# Editing an antibody Fv against Alteribacter thioredoxin

The target is the thiol reductase thioredoxin from Alteribacter.

Target sequence: MIKQNRRTVVFVHTAMCGTCRLAERFLTIVEPMFENVTVVKADISFFPALAGEHKIESVPCVLYFIDGNRVDRQYAVHSVSYLYDTFSRFTTAKEDHT

Starting Fv, numbered sequentially along each chain: VH: QVQLQQPGAELVKPGASVKLSCKASGYNFAYSFMHWVKQRPGHGLEWIGEILPHRGETNYNEKIQKKATLTADKSSSTAFMQLSSLTSEDSAVYYCARDDEFLYLDVWGAGTTVTVSS VL: DILLTQSPAILSVSPGERVSFSCRASQSIESSLHWYQQRTNGSPRLLIKYATTLESGIPSRFSGSGSGTDFTLSINSVESEDIANYYCQQVFGTPLTFGSGTKLEIK

Structure prediction before any mutation:
């Protein structure tokens, strides 16, 4: 029996951050290429507990969740193609083959 | 050979609307942002907004009077800007420009000169 | 809005001279600043991206420097083909904004 997993990507950012602005644009391009992934944005200044809970040391930071469990954390958001490759692996990761 | 083709001129009456076109070639039109920039004589360059053609997501300059509506047709690789309720202040050259992904405008159209005359 | 102040409005130089264009931002924009050239009756042309990176196909006599609020475009030996208006653009905040431009003339 195969269970369908909900996949959520949390983009952690702050205002006044040039690299956050670029990462956001890369995500805007990549997100619609994947049907079963939801991207949400979190300004770290409004969610400081998130930094401690997921050990976020800098922004931009991208968190990857399957059914509410963090499976990855990424700081190096270099390009559209880099994110596309990460999303591709994320959408095939941790499949249950029972 | 990335190219953006714009018609050279549009003559319109005050109060009317005009729809400017920008035909793209040589790259993946759907997944690059298209920007629109206004230039009046004696005034510099003014950013109007941007569109990502894949789903038509837009961002507009919220600090100026809303005149523009941005759309895109993926099947013809053409971006459009409709300007409404035209006045003499809207007489300008309007450029389209491509943003590959890094938020700099590396390819520009030749511009369309819009003249609003009574 | 993030304002970009370009000075002077007009630069007049002799061929072969070094020239520098100033762009000052109203707040820190890190290195999120680009430079464009626009010749008479032409479209803007990207010269420098992110303050210091020369665009492919642009002559090496062009260079950019600065970060934060103060930015400089330089031409180390001006040629007649460099007669144009030069604009800076910030992409740090929305709306994107351009400077008012500096016109380069040959004496």
């Amino acid at each position: 029996m195969i269970k369908q997993n909900r996949r959520t990507v949390v983009f952690v950012h702050t205002a006044m951050c040039g690299t956050c602005r670029l990462a956001e644009r890369f995500l805007t391009i990549v997100e619609p290429m994947f049907e079963n992934v939801t991207v949400v944005k979190a300004d770290i200044s409004f969610f400081p507990a998130l930094a401690g809970e997921h050990k976020i040391e800098s922004v931009p930071c991208v968190l990857y969740f399957i059914d509410g469990n963090r499976v990855d954390r990424q700081y190096a958001v270099h390009s559209v193609s880099y994110l596309y490759d990460t999303f591709s692996r994320f959408t095939t990761a941790k499949e249950d083959h029972t | 050979q990335v190219q953006l083709q714009q018609p050279g001129a549009e003559l319109v009456k005050p109060g009317a609307s005009v729809k400017l076109s920008c035909k793209a070639s040589g790259y993946n039109f759907a997944y690059s942002f298209m920007h629109w920039v206004k230039q009046r004589p004696g005034h510099g360059l003014e950013w109007i907004g941007e569109i990502l053609p894949h789903r038509g997501e837009t961002n507009y300059n919220e600090k100026i009077q809303k005149k523009a509506t941005l759309t895109a047709d993926k099947s013809s690789s053409t971006a459009f800007m409709q300007l409404s309720s035209l006045t003499s202040e809207d007489s300008a050259v309007y450029y389209c420009a491509r943003d590959d992904e890094f938020l700099y405008l590396d390819v520009w159209g030749a511009g369309t000169t819009v003249t609003v005359s009574s | 809005d993030i304002l970009l102040t370009q000075s002077p409005a007009i630069l007049s130089v002799s061929p072969g001279e070094r020239v520098s264009f100033s762009c000052r931002a109203s707040q820190s924009i890190e290195s999120s600043l680009h430079w464009y050239q626009q010749r008479t009756n032409g479209s803007p042309r990207l010269l420098i991206k992110y303050a210091t990176t020369l665009e492919s196909g642009i002559p090496s006599r062009f260079s950019g420097s600065g970060s934060g609020t103060d930015f400089t475009l330089s031409i180390n030996s001006v040629e007649s083909e460099d007669i144009a208006n030069y604009y800076c653009q910030q992409v740090f905040g929305t709306p994107l904004t351009f400077g008012s431009g500096t016109k380069l003339e040959i004496k």

All structures and binding outcomes here are computed predictions, not laboratory measurements.

## Step 1. What does VH Glu50Gln + His54Leu + Arg55Ala do?

Result: It ranks far lower than the starting design, with no reliable pose. In CDR-H2, Glu50 originally forms a salt bridge with target Arg25, while His54 and Arg55 lie against target Pro32. Neutralizing Glu50 is a plausible cause, though no edit is isolated.

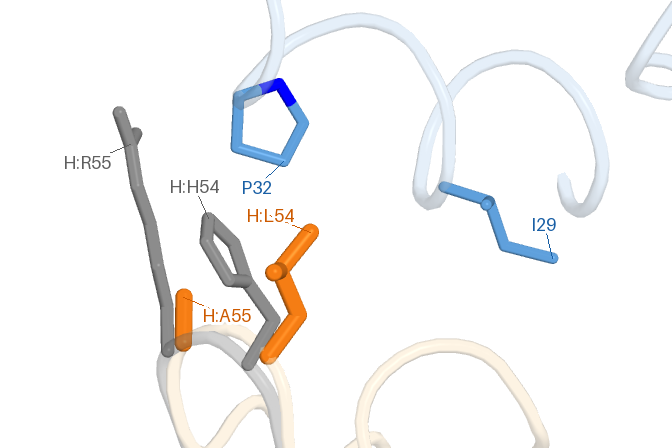
VH His54Leu + Arg55Ala, overlaid on the earlier pose near target Ile29 and Pro32, with old side chains gray, new ones orange and target residues blue. Only one of the repeated predictions is pictured each time, with dashes for its possible hydrogen bonds; a bond that most other predictions lack is treated as absent in the text.

## Step 2. How does VL Ser32Phe fare?

Result: It is predicted to bind more tightly and becomes the working design. The CDR-L1 serine only grazes target Gly18, whereas phenylalanine covers both Gly18 and Leu22. Burying this nonpolar helical patch probably outweighs VH Phe33's lost contact with target Thr28.

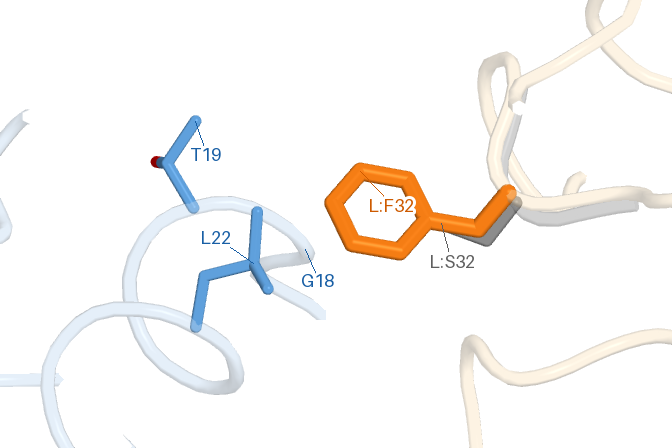
VL Ser32Phe beside target Gly18, Thr19 and Leu22.

## Step 3. What about VH His54Met + Phe102Ile?

Result: The pair comes out behind the working design in the prediction. Met54 still meets target Pro32, and Ile102 in CDR-H3 still meets target Phe26, but an aromatic pairing is gone. VL Glu30 also loses its hydrogen bond to the target Gly18 backbone.

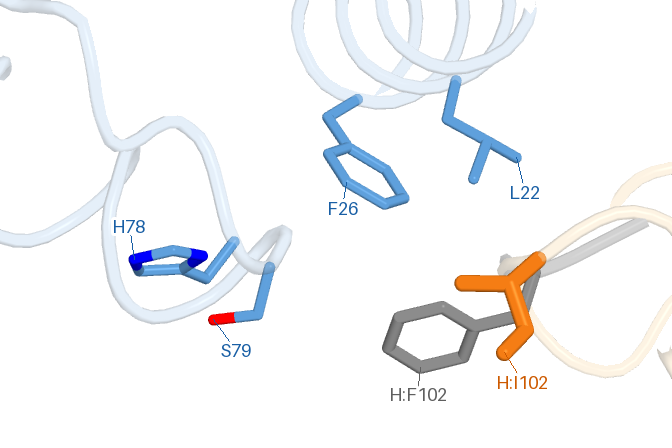
VH Phe102Ile near target Leu22 and Phe26.

## Step 4. What follows from VH Phe33Trp + Leu103Pro?

Result: Predicted binding is much worse. In CDR-H1, tryptophan keeps target Arg25 but trades Ile29 for Thr28. Proline keeps target Leu22 and Arg25, loses Arg21 and may constrain CDR-H3. New contacts elsewhere do not compensate.

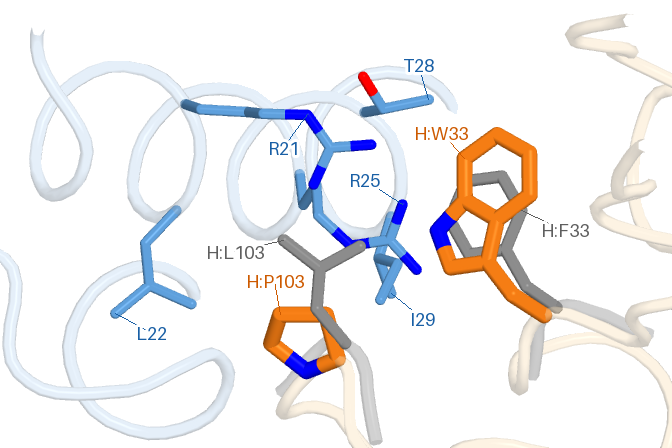
VH Phe33Trp + Leu103Pro along target Arg21, Arg25 and Ile29.

## Step 5. How does VH Tyr31Arg + Phe33Val + VL Phe32Leu compare?

Result: It is far inferior by the score, and its placement is uncertain. The edits remove the rings covering target Ile29 and Met33 (VH Tyr31), Arg25 and Ile29 (VH Phe33), and Gly18 and Leu22 (VL Phe32), probably sacrificing too much packing.

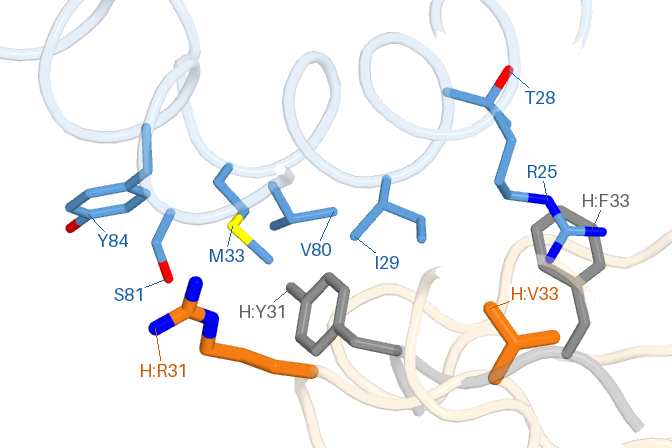
VH Tyr31Arg + Phe33Val near target Arg25, Ile29 and Met33.

## Step 6. What happens with VH Glu101Leu?

Result: This single edit ranks far lower. The CDR-H3 glutamate rests against target Phe26 and Val80 and hydrogen-bonds to the Val80 backbone. Leucine's side chain cannot make that bond and meets target Ile29 instead. Contacts shift in both chains, suggesting that glutamate anchors the pose.

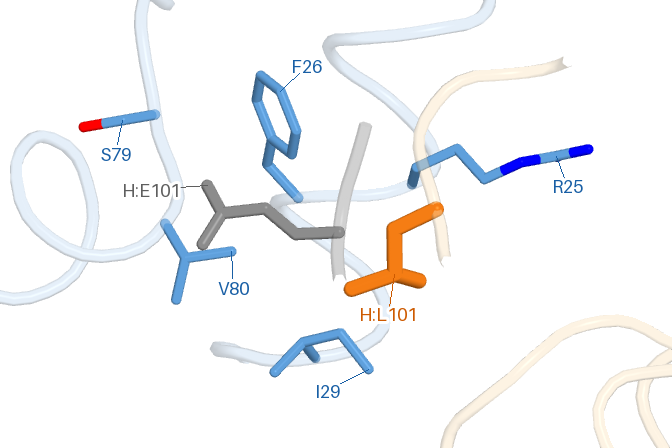
VH Glu101Leu among target Phe26, Ile29 and Val80.

## Step 7. Where does VH Tyr31Arg + Phe102Ile land?

Result: It is predicted to bind more weakly. Arg31 keeps target Met33 but loses Ile29, while Ile102 stays on target Phe26. VH Glu101 loses both its Phe26 contact and its bond to Val80. Phe102Ile also features in step 3, which casts suspicion on it without isolating it.

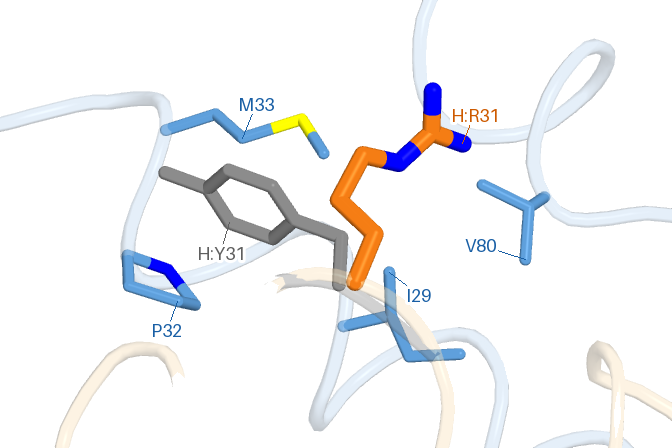
VH Tyr31Arg near target Ile29 and Met33.

## Step 8. What does VH Phe33Trp + His54Tyr + VL Phe32Asn do?

Result: It falls far behind in the prediction. Trp33 again exchanges target Ile29 for Thr28, and Tyr54 stays on target Pro32. Small, polar Asn32 gives up target Leu22 and only brushes Gly18, likely undoing the gain of step 2.

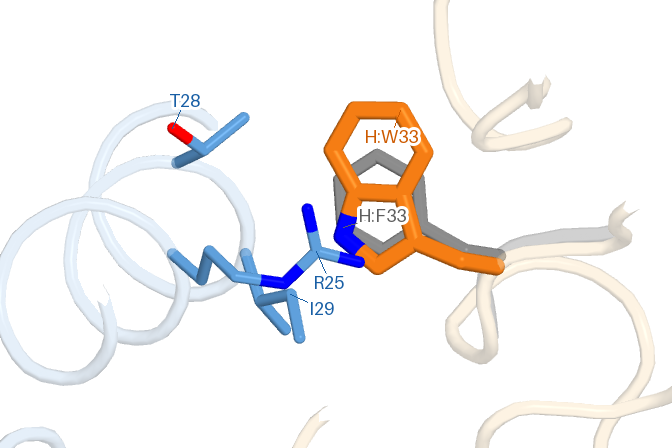
VH Phe33Trp beside target Arg25, Thr28 and Ile29.

## Step 9. How does VH Leu52Ala + VL Phe92Tyr + Gly93Ala fare?

Result: It ranks much lower. In CDR-L3, Tyr92 keeps target Met16, Cys17 and Gly18 and adds a hydrogen bond to the Met16 backbone. Ala93 also reaches Met16. However, shortening Leu52 in CDR-H2 removes nearly all its packing against target Thr28 and Ile29, which may cost more.

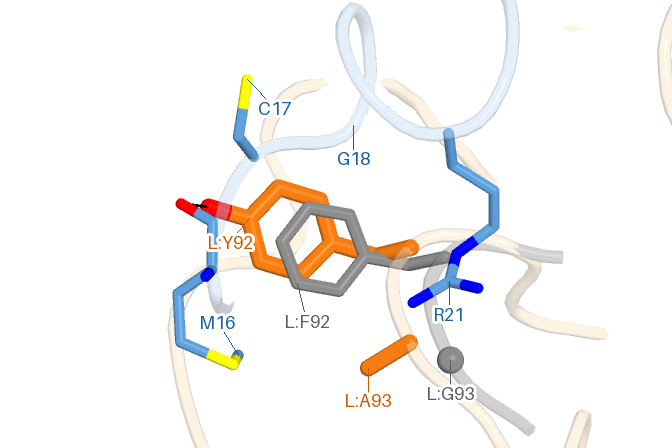
VL Phe92Tyr + Gly93Ala near target Met16, Cys17 and Gly18.

## Step 10. What about VH Phe33Leu + VL Thr94Arg?

Result: Predicted binding is far weaker, and no dependable pose emerges. The ring over target Arg25 and Ile29 is gone. In CDR-L3, a threonine that just reaches target Arg21 becomes positively charged, so repulsion may contribute.

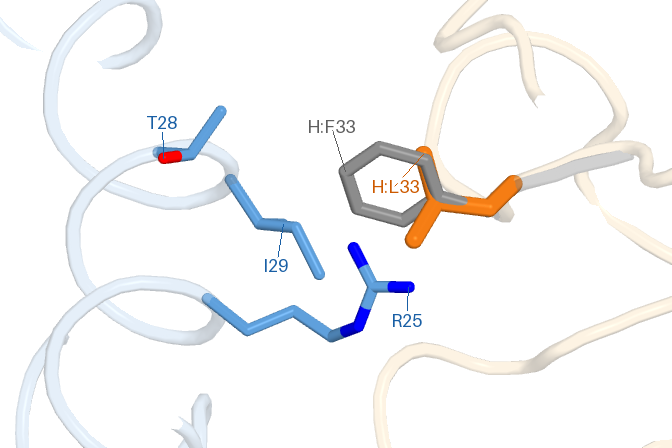
VH Phe33Leu, overlaid on the earlier pose near target Arg25 and Ile29.

## Step 11. What follows from VH Tyr31Gly + Leu103Phe?

Result: It ranks about level, and the working design stands. Glycine loses target Met33 and scarcely reaches Ile29, while Phe103 keeps leucine's contacts with target Arg21, Leu22 and Arg25. Either both edits matter little or their effects cancel.

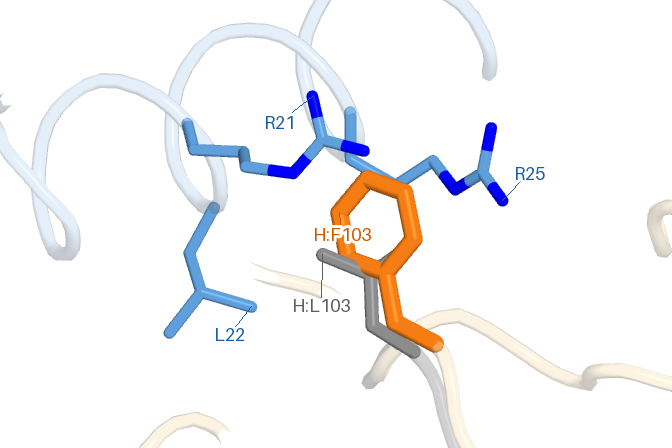
VH Leu103Phe against target Arg21, Leu22 and Arg25.

## Step 12. How does VH His54Ile + VL Gly93Ser compare?

Result: It ranks higher, and both edits enter the working design. Ile54 sits on target Pro32 as histidine does, and Ser93, like glycine, only skims target Arg21. Isoleucine may suit the nonpolar proline ring, but the contacts do not explain the gain.

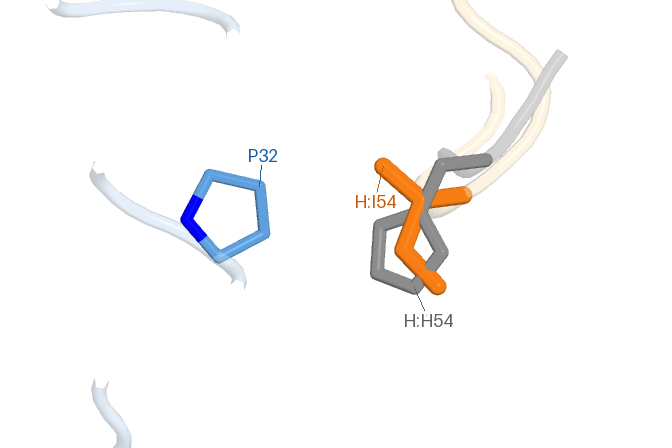
VH His54Ile beside target Pro32.

## Step 13. What happens with VH Arg55Trp + VL Val91Gly?

Result: It is predicted to bind far worse, with no trustworthy pose. Tryptophan puts a rigid ring where flexible arginine lies on target Pro32. Val91 hydrogen-bonds to target Arg21 through its backbone, which glycine retains but may leave too mobile.

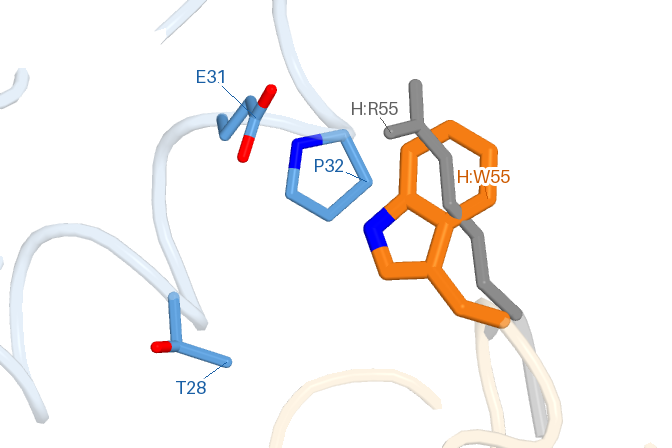
VH Arg55Trp, overlaid on the earlier pose near target Glu31 and Pro32.

## Step 14. Where does VH Arg55Leu + VL Phe32Asp + Leu96Val land?

Result: It comes out far behind in the prediction. Leu55 keeps target Pro32, and Val96 in CDR-L3 remains at the fringe of target Arg21. Asp32 loses target Leu22 and most contact with Gly18, so replacing a ring with a charge at this nonpolar patch is the likeliest cause.

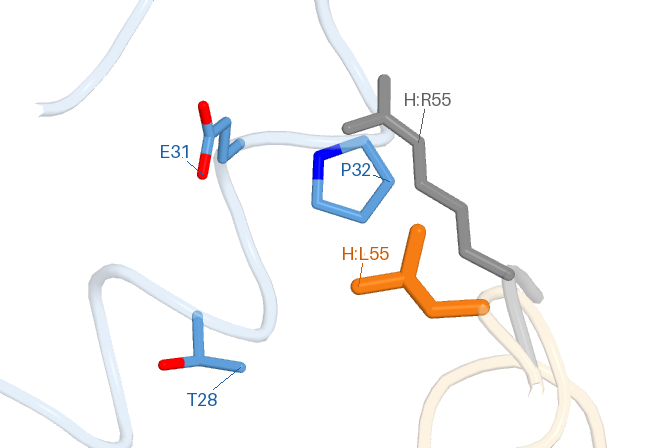
VH Arg55Leu near target Thr28, Glu31 and Pro32.

## Step 15. What does VH Asp100Val + Leu103Trp + VL Thr94Asp do?

Result: It is superior by the score, and all three edits join the working design. Asp94 turns a marginal contact with target Arg21 into a salt bridge. Trp103, like leucine, lies against target Arg21 and Arg25, but offers a broad ring suited to arginine. Val100 grazes target Ile29, where aspartate has no steady contact, and VH His35 gains a hydrogen bond to Arg25. The credit cannot be divided among the edits.

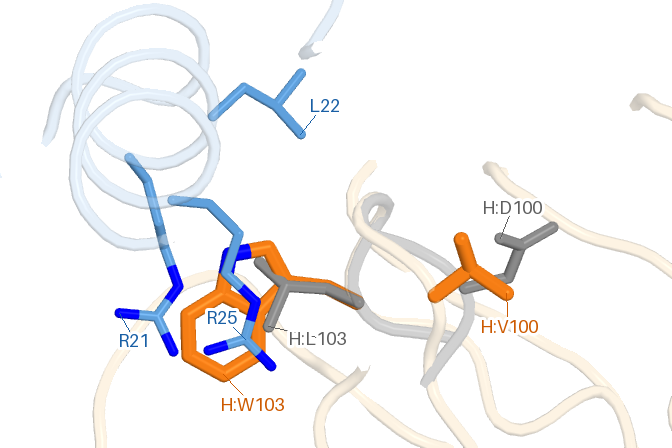
VH Leu103Trp + Asp100Val with target Arg21, Leu22 and Arg25.

## Step 16. How does VH Glu101Asn + VL Tyr50Leu fare?

Result: It ranks far lower. The shorter Asn101 keeps target Phe26 but loses Val80 and its backbone bond, echoing step 6. In CDR-L2, Leu50 drops tyrosine's faint contact with target Leu22. VH Arg55 gains a salt bridge to target Glu31, but VH Tyr31 and Leu52 both leave target Ile29.

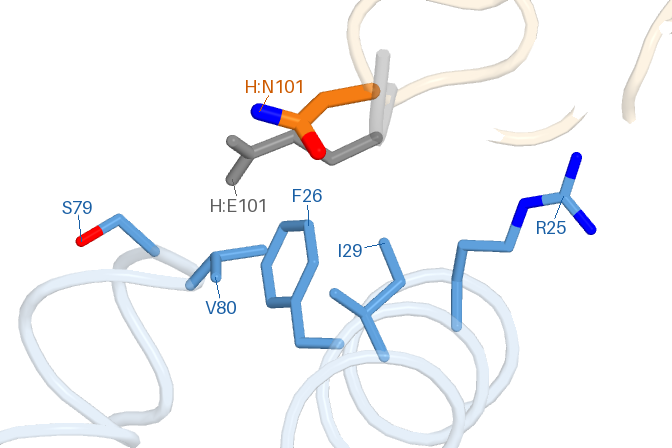
VH Glu101Asn among target Phe26, Ser79 and Val80.

## Which design is best overall?

The step 15 design ranks far higher than the start and has a confidently predicted interface. It carries VH His54Ile + Asp100Val + Leu103Trp and VL Ser32Phe + Gly93Ser + Thr94Asp.

Final sequence: VH: QVQLQQPGAELVKPGASVKLSCKASGYNFAYSFMHWVKQRPGHGLEWIGEILPIRGETNYNEKIQKKATLTADKSSSTAFMQLSSLTSEDSAVYYCARDVEFWYLDVWGAGTTVTVSS VL: DILLTQSPAILSVSPGERVSFSCRASQSIESFLHWYQQRTNGSPRLLIKYATTLESGIPSRFSGSGSGTDFTLSINSVESEDIANYYCQQVFSDPLTFGSGTKLEIK

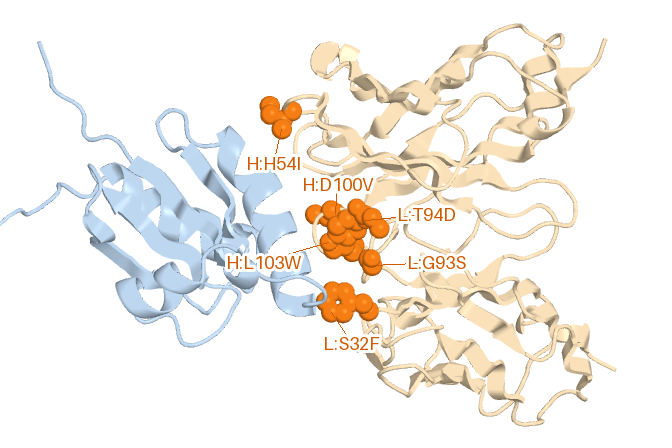
The final complex, with the target pale blue, the binder pale orange and side chains that differ from the start as orange spheres.

## What does this target want from a binder?

The predictions favor acidic partners for the target's two central arginines: VH Glu50 and Asp99 for Arg25, and VL Asp94 for Arg21, with VH Trp103 lying against both. They also favor nonpolar cover along the helix, from VL Phe92 and Phe32 around target Gly18, through VH Phe102 on Phe26 and VH Phe33 and Leu52 on Ile29, to VH Ile54 on Pro32.

Single edits give the clearest evidence, supporting an aromatic ring at VL 32 and glutamate at VH 101, which reaches the target Val80 backbone. Combined edits argue more tentatively against polar side chains at VL 32, positive charge near target Arg21, shortening VH Leu52, and replacing VH Phe33, Arg55 or Phe102. New contacts are no guarantee of tighter predicted binding when established ones are lost.